Substitutions in a minibinder against an ArsR-type helix-turn-helix protein

The binder covers a mostly helical face of an HTH arsR-type domain-containing protein from Alphaproteobacteria. A nonpolar patch of leucine, valine, phenylalanine and proline lies next to a charged stretch of helix and a short, largely basic segment of strand and loop. All effects described here are judged at the interface of computed structures, and none has been measured.

Target sequence: MTNHDVHLNRLFHALSDPTRRAIIMRLSERECAVGEFFKPMPMALPTLLKHIRVLEESGLVTSQKVGRERVCQLKPEAMHETNKWLADQRAIWEGRMDRMEALALELHAEKAQHDTSKPRK

Starting binder, 64 residues: MSEEEGEAFMKVIEDLYKKGKISMDDAYFFSRYLEAYREGTFPSPEIAREFYRRFARVVEILRQ

A model of the two together, with the target as the first chain:
């Protein structure tokens, strides 16, 4: 297993949880202190902190101490590898569909040619 | 520290944070330290000293 595979696994794991996706969405608007997430969320603090850890270890989020708070921000370039992987898979799928379409059109044209072929004097 | 002991400790940390006795940065530090410990990661001497410094403050608060 390559370092790339391990990193990609961390990214997809981080994205696979609705709470973590909600945190990401909030941070896409502006940076936030961890306390800003904790206050409105009906969850235990250790659970929230584990979510933050998973996001940080994936590279999607960074944080630093600001006074008595812990301030988080998105690291948007971290999404690049996930986006690239999905785009690559999509290109493979689209390439397969293009080849299937070409084959179908070829077979249809061949059948039309046979159906219209009639002996003539 | 067992998984149960770590959970109990973090409940104490949550209570202290809610009471304003410790900071969110303290809670964050303890959370990361305990998760690393569970994963078998040994802290650097610098991180271990920081843990004991913060932990000593927690003990002092609890003795009050």
């Amino acid at each position: 297993m390559t370092n790339h595979d391990v990193h990609l696994n961390r990214l997809f794991h981080a994205l696979s949880d609705p709470t973590r996706r909600a945190i990401i969405m909030r941070l896409s608007e502006r940076e936030c202190a961890v306390g800003e997430f904790f206050k409105p969320m009906p969850m235990a603090l250790p659970t929230l902190l584990k979510h933050i850890r998973v996001l940080e270890e994936s590279g999607l989020v960074t944080s630093q101490k600001v006074g008595r708070e812990r301030v988080c921000q998105l690291k948007p370039e971290a999404m690049h590898e996930t986006n690239k992987w999905l785009a690559d898979q999509r290109a493979i799928w689209e390439g397969r569909m293009d080849r299937m379409e070409a084959l179908a059109l070829e077979l249809h044209a061949e059948k039309a040619q046979h159906d219209t072929s009639k002996p003539r004097k | 520290m067992s998984e149960e002991e770590g959970e109990a400790f973090m409940k104490v940390i949550e209570d202290l944070y809610k009471k304003g006795k410790i900071s969110m940065d303290d809670a964050y530090f303890f959370s990361r330290y305990l998760e690393a410990y569970r994963e078998g990661t040994f802290p650097s001497p610098e991180i271990a000293r920081e843990f004991y410094r913060r932990f000593a403050r927690v003990v002092e608060i609890l003795r009050q």

At the start, the binder's first helix lays Met10, Glu14, Tyr17 and Lys18 across the target's Phe38, Ala44, Leu45 and Pro46. From the second helix, Met24 rests on the target's Val34 and Leu45, while Asp25, Tyr28, Arg32 and Glu35 reach its charged residues Arg53, Glu56, Glu57 and Arg70. Each variant is made from the running best and compared with it, and every substitution is in the binder.

E3P/I13V/I47T is expected to enhance affinity. Positions 3 and 13 lie in the first helix and position 47 in the third, and none makes lasting contact with the target before or after. The contacts therefore do not explain the gain, and no single substitution can be credited. All three are carried forward in the new running best.

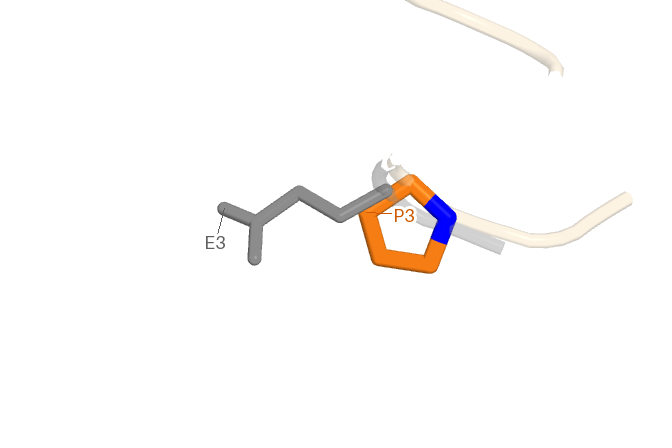
E3P, with no target residue near enough to draw; close-ups show the old side chain in gray, the new one in orange and target residues in blue. Dashes in these pictures mark polar contacts in a single prediction; the text follows the consensus of the predictions, so the two can differ.

Y17L/A27S is a much poorer predicted binder, with no reliable placement on the target. In the running best, Tyr17 lies against the target's Phe38 and Leu45, and Ala27 grazes its Leu45 and Leu49. Losing an aromatic ring or bringing a hydroxyl up to these leucines could each be costly, and this pair cannot separate the two.

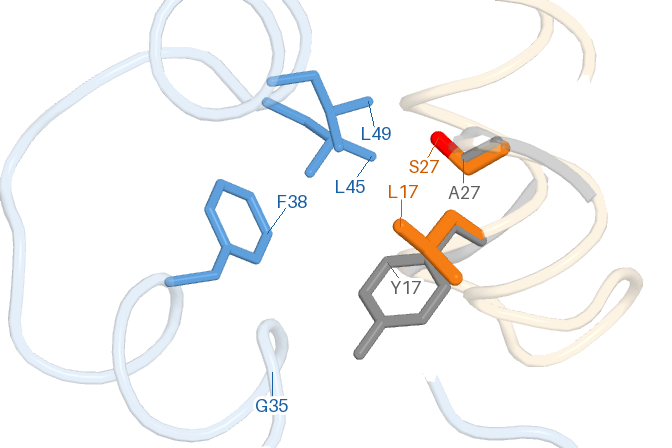
Y17L/A27S, overlaid on the earlier design's pose, with target Gly35, Phe38, Leu45 and Leu49.

V13I/E14Q is predicted to destabilize the complex severely, leaving its geometry uncertain. Position 13 had no steady contact and merely regains its starting residue. Glu14, however, sat against the target's Ala44, Leu45 and Pro46 and hydrogen-bonded to the Leu45 backbone. An amide may be a weaker partner there than a carboxylate, though E14Q is not tested alone.

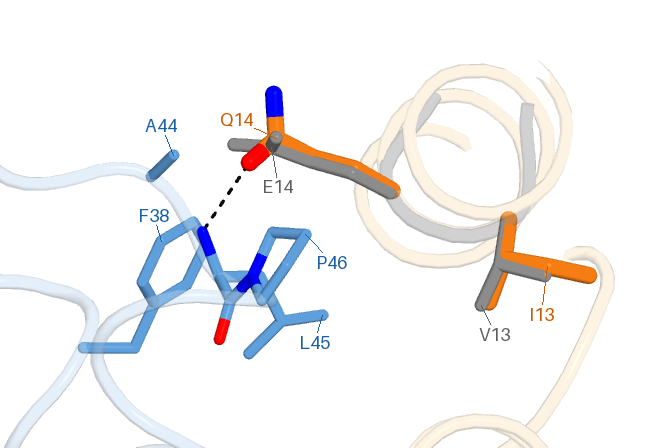
V13I/E14Q with target Phe38, Ala44, Leu45 and Pro46.

F55K is expected to enhance affinity greatly. Neither phenylalanine nor lysine at this third-helix position holds a contact with the target, but the binder's Tyr28 gains packing against the target's Ile52 and Arg53. The effect appears indirect, perhaps a shift in how the helices sit together that seats the tyrosine more fully. Lys55 joins the running best.

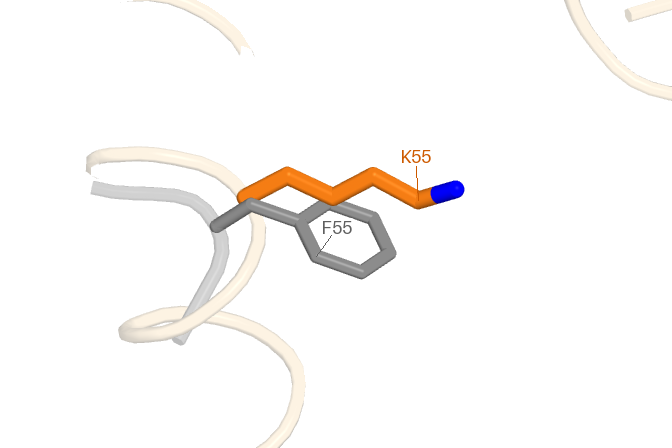
F55K, with no target residue close enough to be shown.

E35L/R38A/R57H leaves predicted affinity about where it was. In the second helix, Glu35 formed salt bridges with the target's Lys50 and Arg53, whereas leucine keeps only the packing against them. Ala38 removes a positive charge that sat near the same lysine, and binder position 57 stays off the interface. Elsewhere, the binder's Arg32 gains a salt bridge with target Glu57, while Tyr28 loses its contacts with target Ile52 and Arg53. Gains and losses may cancel, and the running best is unchanged.

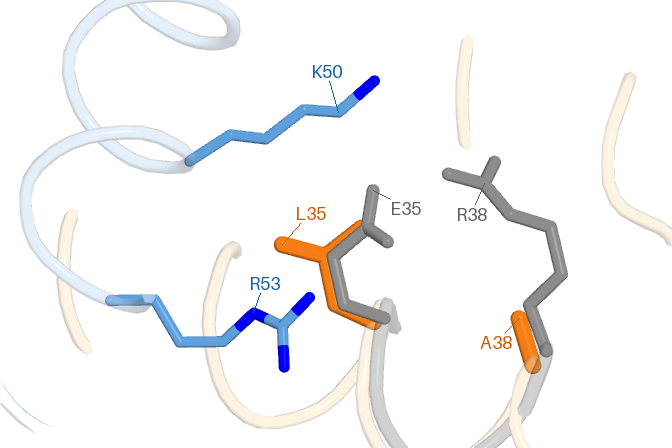
E35L and R38A with target Lys50 and Arg53.

Y17W/I22W is expected to reduce affinity sharply, and the model finds no dependable binding arrangement. Tyr17 had fitted against the target's Phe38 and Leu45, and the backbone of Ile22, in the loop after the first helix, had hydrogen-bonded to target Arg68. Tryptophan could crowd the first site or reshape the loop at the second; either or both may be responsible.

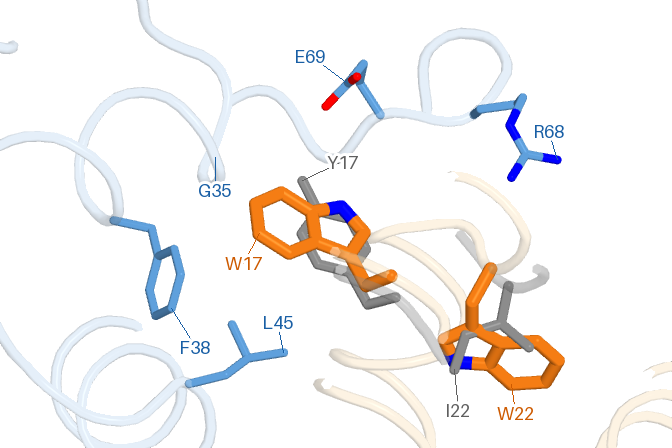
Y17W/I22W with target Gly35, Phe38, Leu45, Arg68 and Glu69.

K21D makes no appreciable difference to the predicted stability of the complex. This loop residue only brushes the target's Arg68, as lysine or as aspartate. A negative charge near an arginine might seem attractive, but no salt bridge appears, and the side chain is probably too peripheral to matter. The running best keeps Lys21.

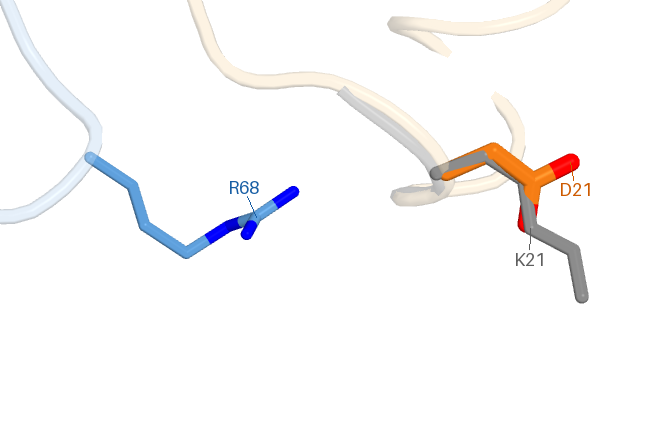
K21D beside target Arg68.

G6A/E35L/E60A is a poorer predicted binder. Positions 6 and 60, in the first and third helices, stay clear of the target. Leu35 again gives up the salt bridges to target Lys50 and Arg53, with the same gain at the binder's Arg32 and the same losses at Tyr28. This time the binder's Arg38 remains, so unrelieved repulsion with Lys50 could explain why the result differs from the earlier Leu35 variant. The other accompanying substitutions differ too, which leaves that reading tentative.

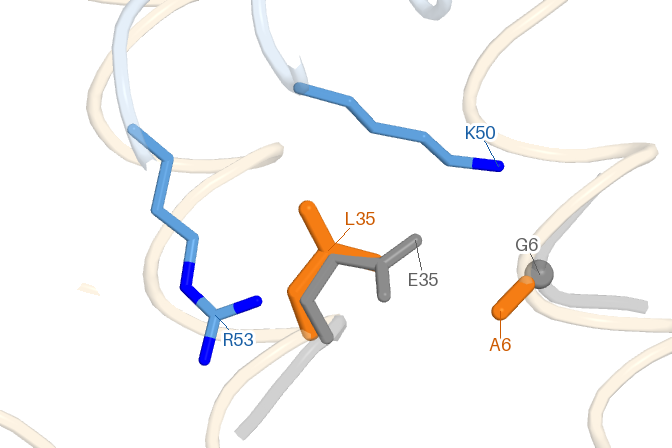
E35L and G6A with target Lys50 and Arg53.

S23R/R32M is predicted to destabilize the complex substantially. Ser23, in the loop, rested against the target's Arg68. Arginine keeps that contact but puts a positive charge near both Arg68 and target Lys65, and the backbone hydrogen bonds from the binder's Gly20, Ile22 and Met24 to Arg68 all disappear. Met32 lies on target Arg53 as Arg32 did. Repulsion at the loop is the likelier cause, although the two substitutions are not separated.

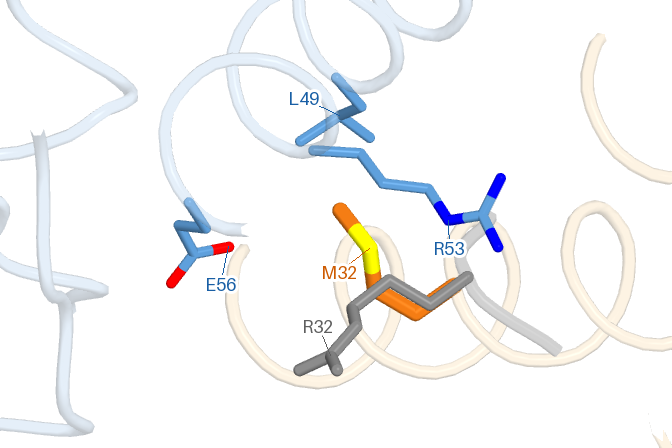
R32M with target Leu49, Arg53 and Glu56.

Y17L, now on its own, is expected to reduce affinity by a wide margin. Leucine still touches the target's Leu45 but no longer reaches Phe38. The binder's Glu14 also loses its packing on target Ala44 and Pro46 and its hydrogen bond to the Leu45 backbone. The tyrosine ring thus seems both to cover Phe38 and to hold the first helix in place, and its removal could be enough to account for the earlier Y17L/A27S result.

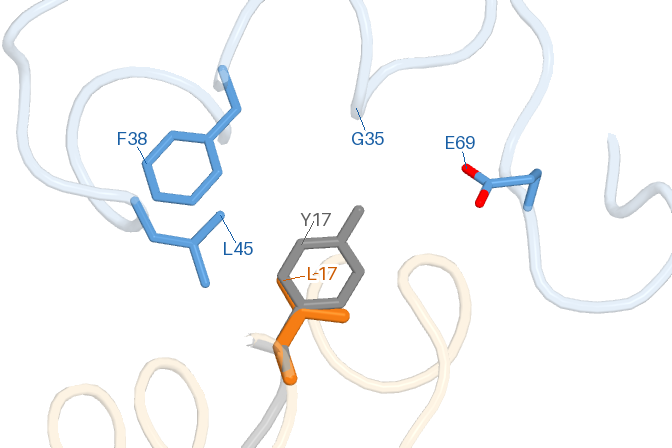
Y17L with target Gly35, Phe38, Leu45 and Glu69.

With M24D, the design is a far poorer predicted binder. Met24, at the start of the second helix, contacts the target's Val34, Leu45, Glu69 and Arg70. The shorter aspartate keeps the backbone bond to target Arg68 and adds a hydrogen bond to the Arg70 backbone, but lets go of Leu45. The binder's Glu14 also loses contact with target Phe38 and Pro46, and Ile22 loses its bond to Arg68. One new hydrogen bond apparently cannot pay for lost nonpolar packing and a charge placed beside Val34.

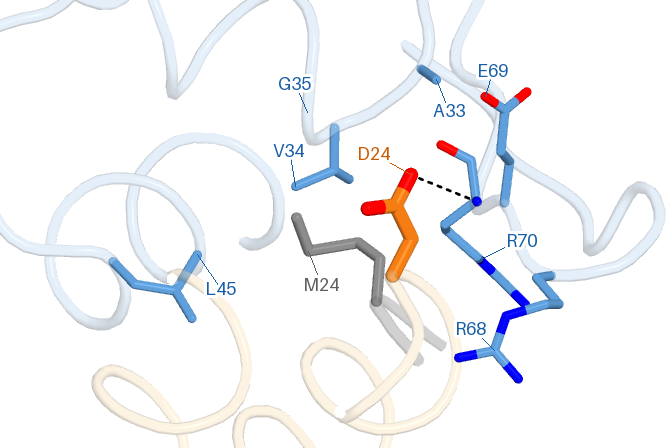
M24D with target Val34, Leu45, Arg68, Glu69 and Arg70.

E14K/Y17R is expected to reduce affinity drastically, and no trustworthy complex emerges. Both original residues lay on the target's Phe38 and Leu45, with Glu14 also bonded to the Leu45 backbone. Two long, positive side chains probably suit this nonpolar patch badly, though their separate effects are unknown.

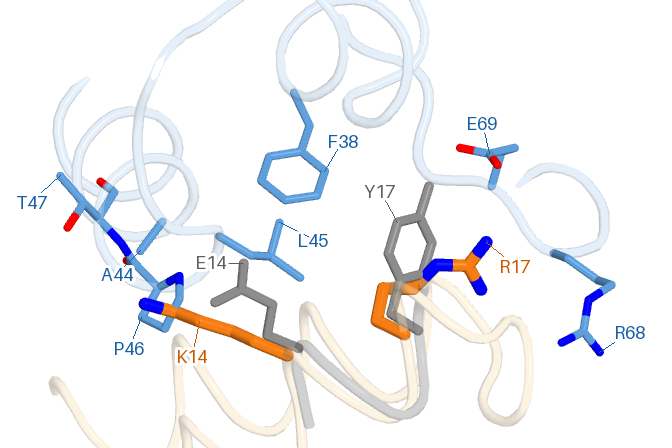
E14K/Y17R, overlaid on the earlier design's pose, with target Phe38, Ala44, Leu45, Pro46, Arg68 and Glu69.

E14K/K21I is predicted to destabilize the complex heavily, and the binder's position cannot be modelled with confidence. Lys21 had only a glancing contact with target Arg68 and tolerated aspartate, so suspicion falls on position 14, without proof. A lysine side chain cannot accept a hydrogen bond from the target's Leu45 backbone as a carboxylate can.

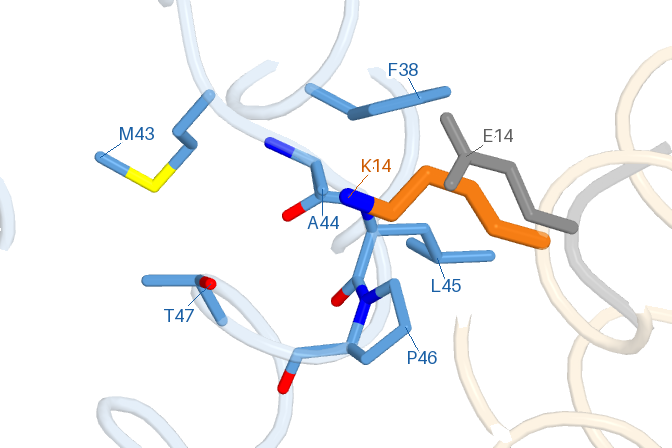
E14K, overlaid on the earlier design's pose, with target Phe38, Ala44, Leu45 and Pro46.

M24N gives a much poorer predicted binder, with no convincing bound arrangement. Asparagine is neutral, so charge alone is unlikely to explain the aspartate result. Both are short and polar, and presumably neither can replace methionine's packing across the target's Val34 and Leu45.

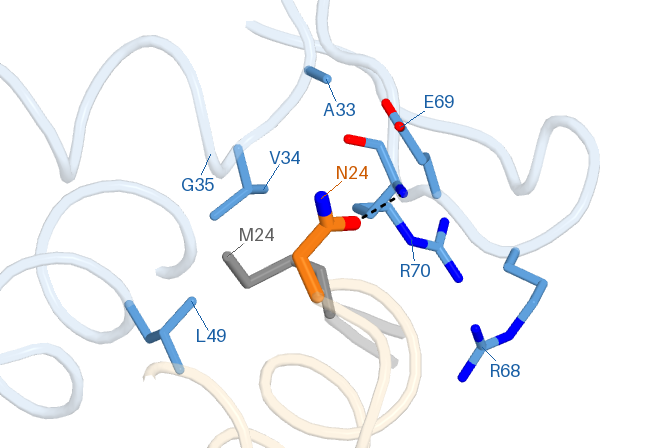
M24N with target Val34, Leu49, Arg68, Glu69 and Arg70.

For M24H, predicted affinity is greatly reduced, and the placement is again unreliable. Histidine offers more bulk than asparagine, but as a rigid, polar ring. Taken together, the three replacements suggest that the space by target Val34 and Leu45 calls for a flexible, nonpolar chain.

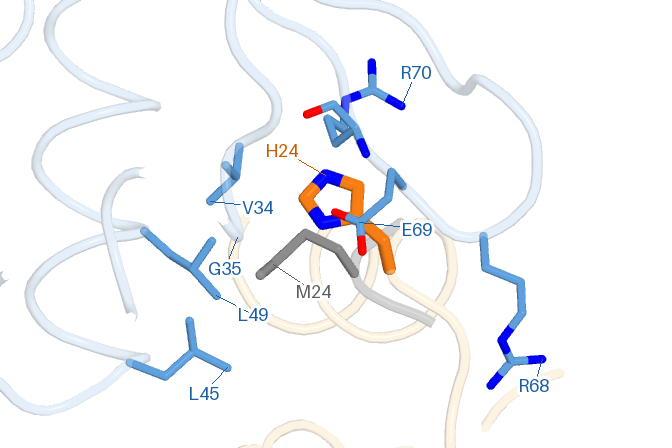
M24H, overlaid on the earlier design's pose, with target Val34, Leu45, Leu49, Arg68, Glu69 and Arg70.

L34F/Y37E is predicted to stabilize the complex. Both positions lie in the second helix, without steady target contact before or after. The only change in contacts is that the binder's Glu35 loses its salt bridge to target Arg53, which does not explain an improvement. An effect on the binder's own fold is possible, and neither substitution can be singled out. Both enter the running best.

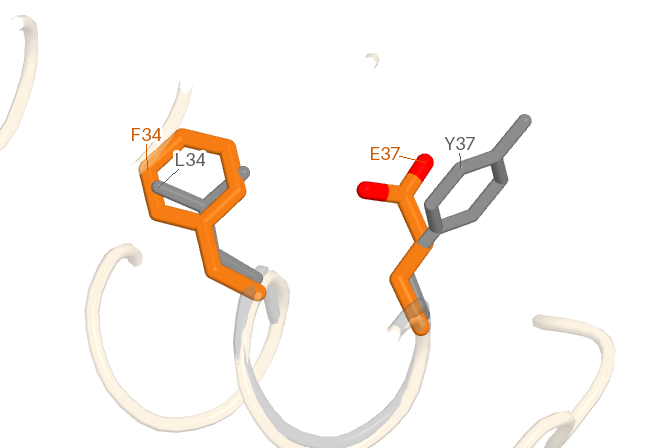
L34F/Y37E, with no target residue within drawing range.

M10Q is expected to reduce affinity. Glutamine still lies against the target's Pro46, as methionine did in the first helix, but a polar amide is probably a poorer match for the proline ring. The binder's Glu14 loses contact with target Ala44, while Glu35 regains its salt bridge to target Arg53. The running best keeps Met10.

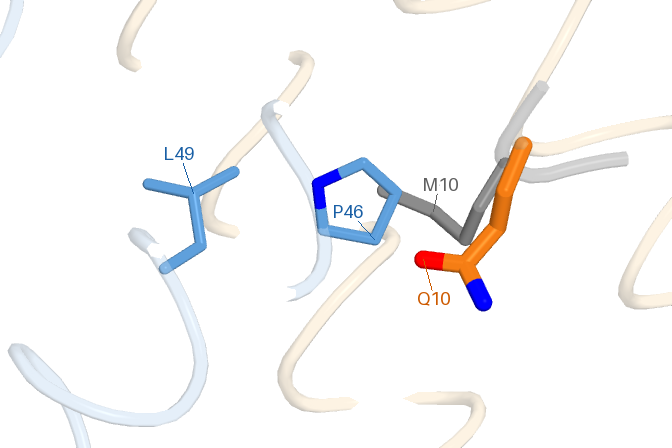
M10Q with target Pro46 and Leu49.

The best design overall carries E3P/I13V/L34F/Y37E/I47T/F55K. It is a far better predicted binder than the starting design, and its interface is modelled with confidence.

Final sequence: MSPEEGEAFMKVVEDLYKKGKISMDDAYFFSRYFEAEREGTFPSPETAREFYRRKARVVEILRQ

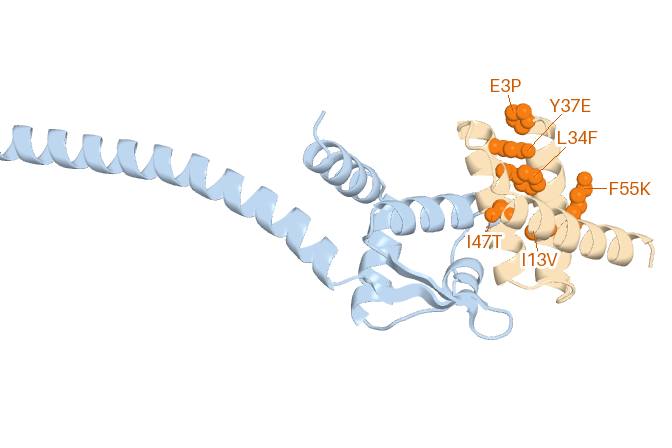
The whole final complex, with the target in pale blue, the binder in pale orange and side chains that differ from the start as orange spheres.

On this target, the predictions favor close coverage of the nonpolar patch: a flexible, hydrophobic methionine at binder position 24 against target Val34 and Leu45, tyrosine at 17 across Phe38 and Leu45, and methionine at 10 on Pro46. They also favor keeping the binder's Glu14 for its hydrogen bond to the Leu45 backbone, although it is only ever replaced alongside another residue.

Along the charged edge, the favored design has its loop backbone bonded to target Arg68, a small neutral Ser23, and Asp25 paired with target Arg70. The binder's Tyr28 lies across target Leu49, Ile52 and Arg53 and hydrogen-bonds to Glu56, while its Glu35 and Glu39 meet target Lys50 and Arg53, respectively. Of these residues, Asp25, Tyr28 and Glu39 are never varied, and the evidence on Glu35 is mixed.

The predictions argue against polar residues at binder positions 10 and 24, a smaller aliphatic residue at 17 and, less certainly, positive charge at 14, 17 or 23. Every retained substitution lies at a position without steady target contact, so the computed gains come from keeping the contact residues and changing the helices that support them.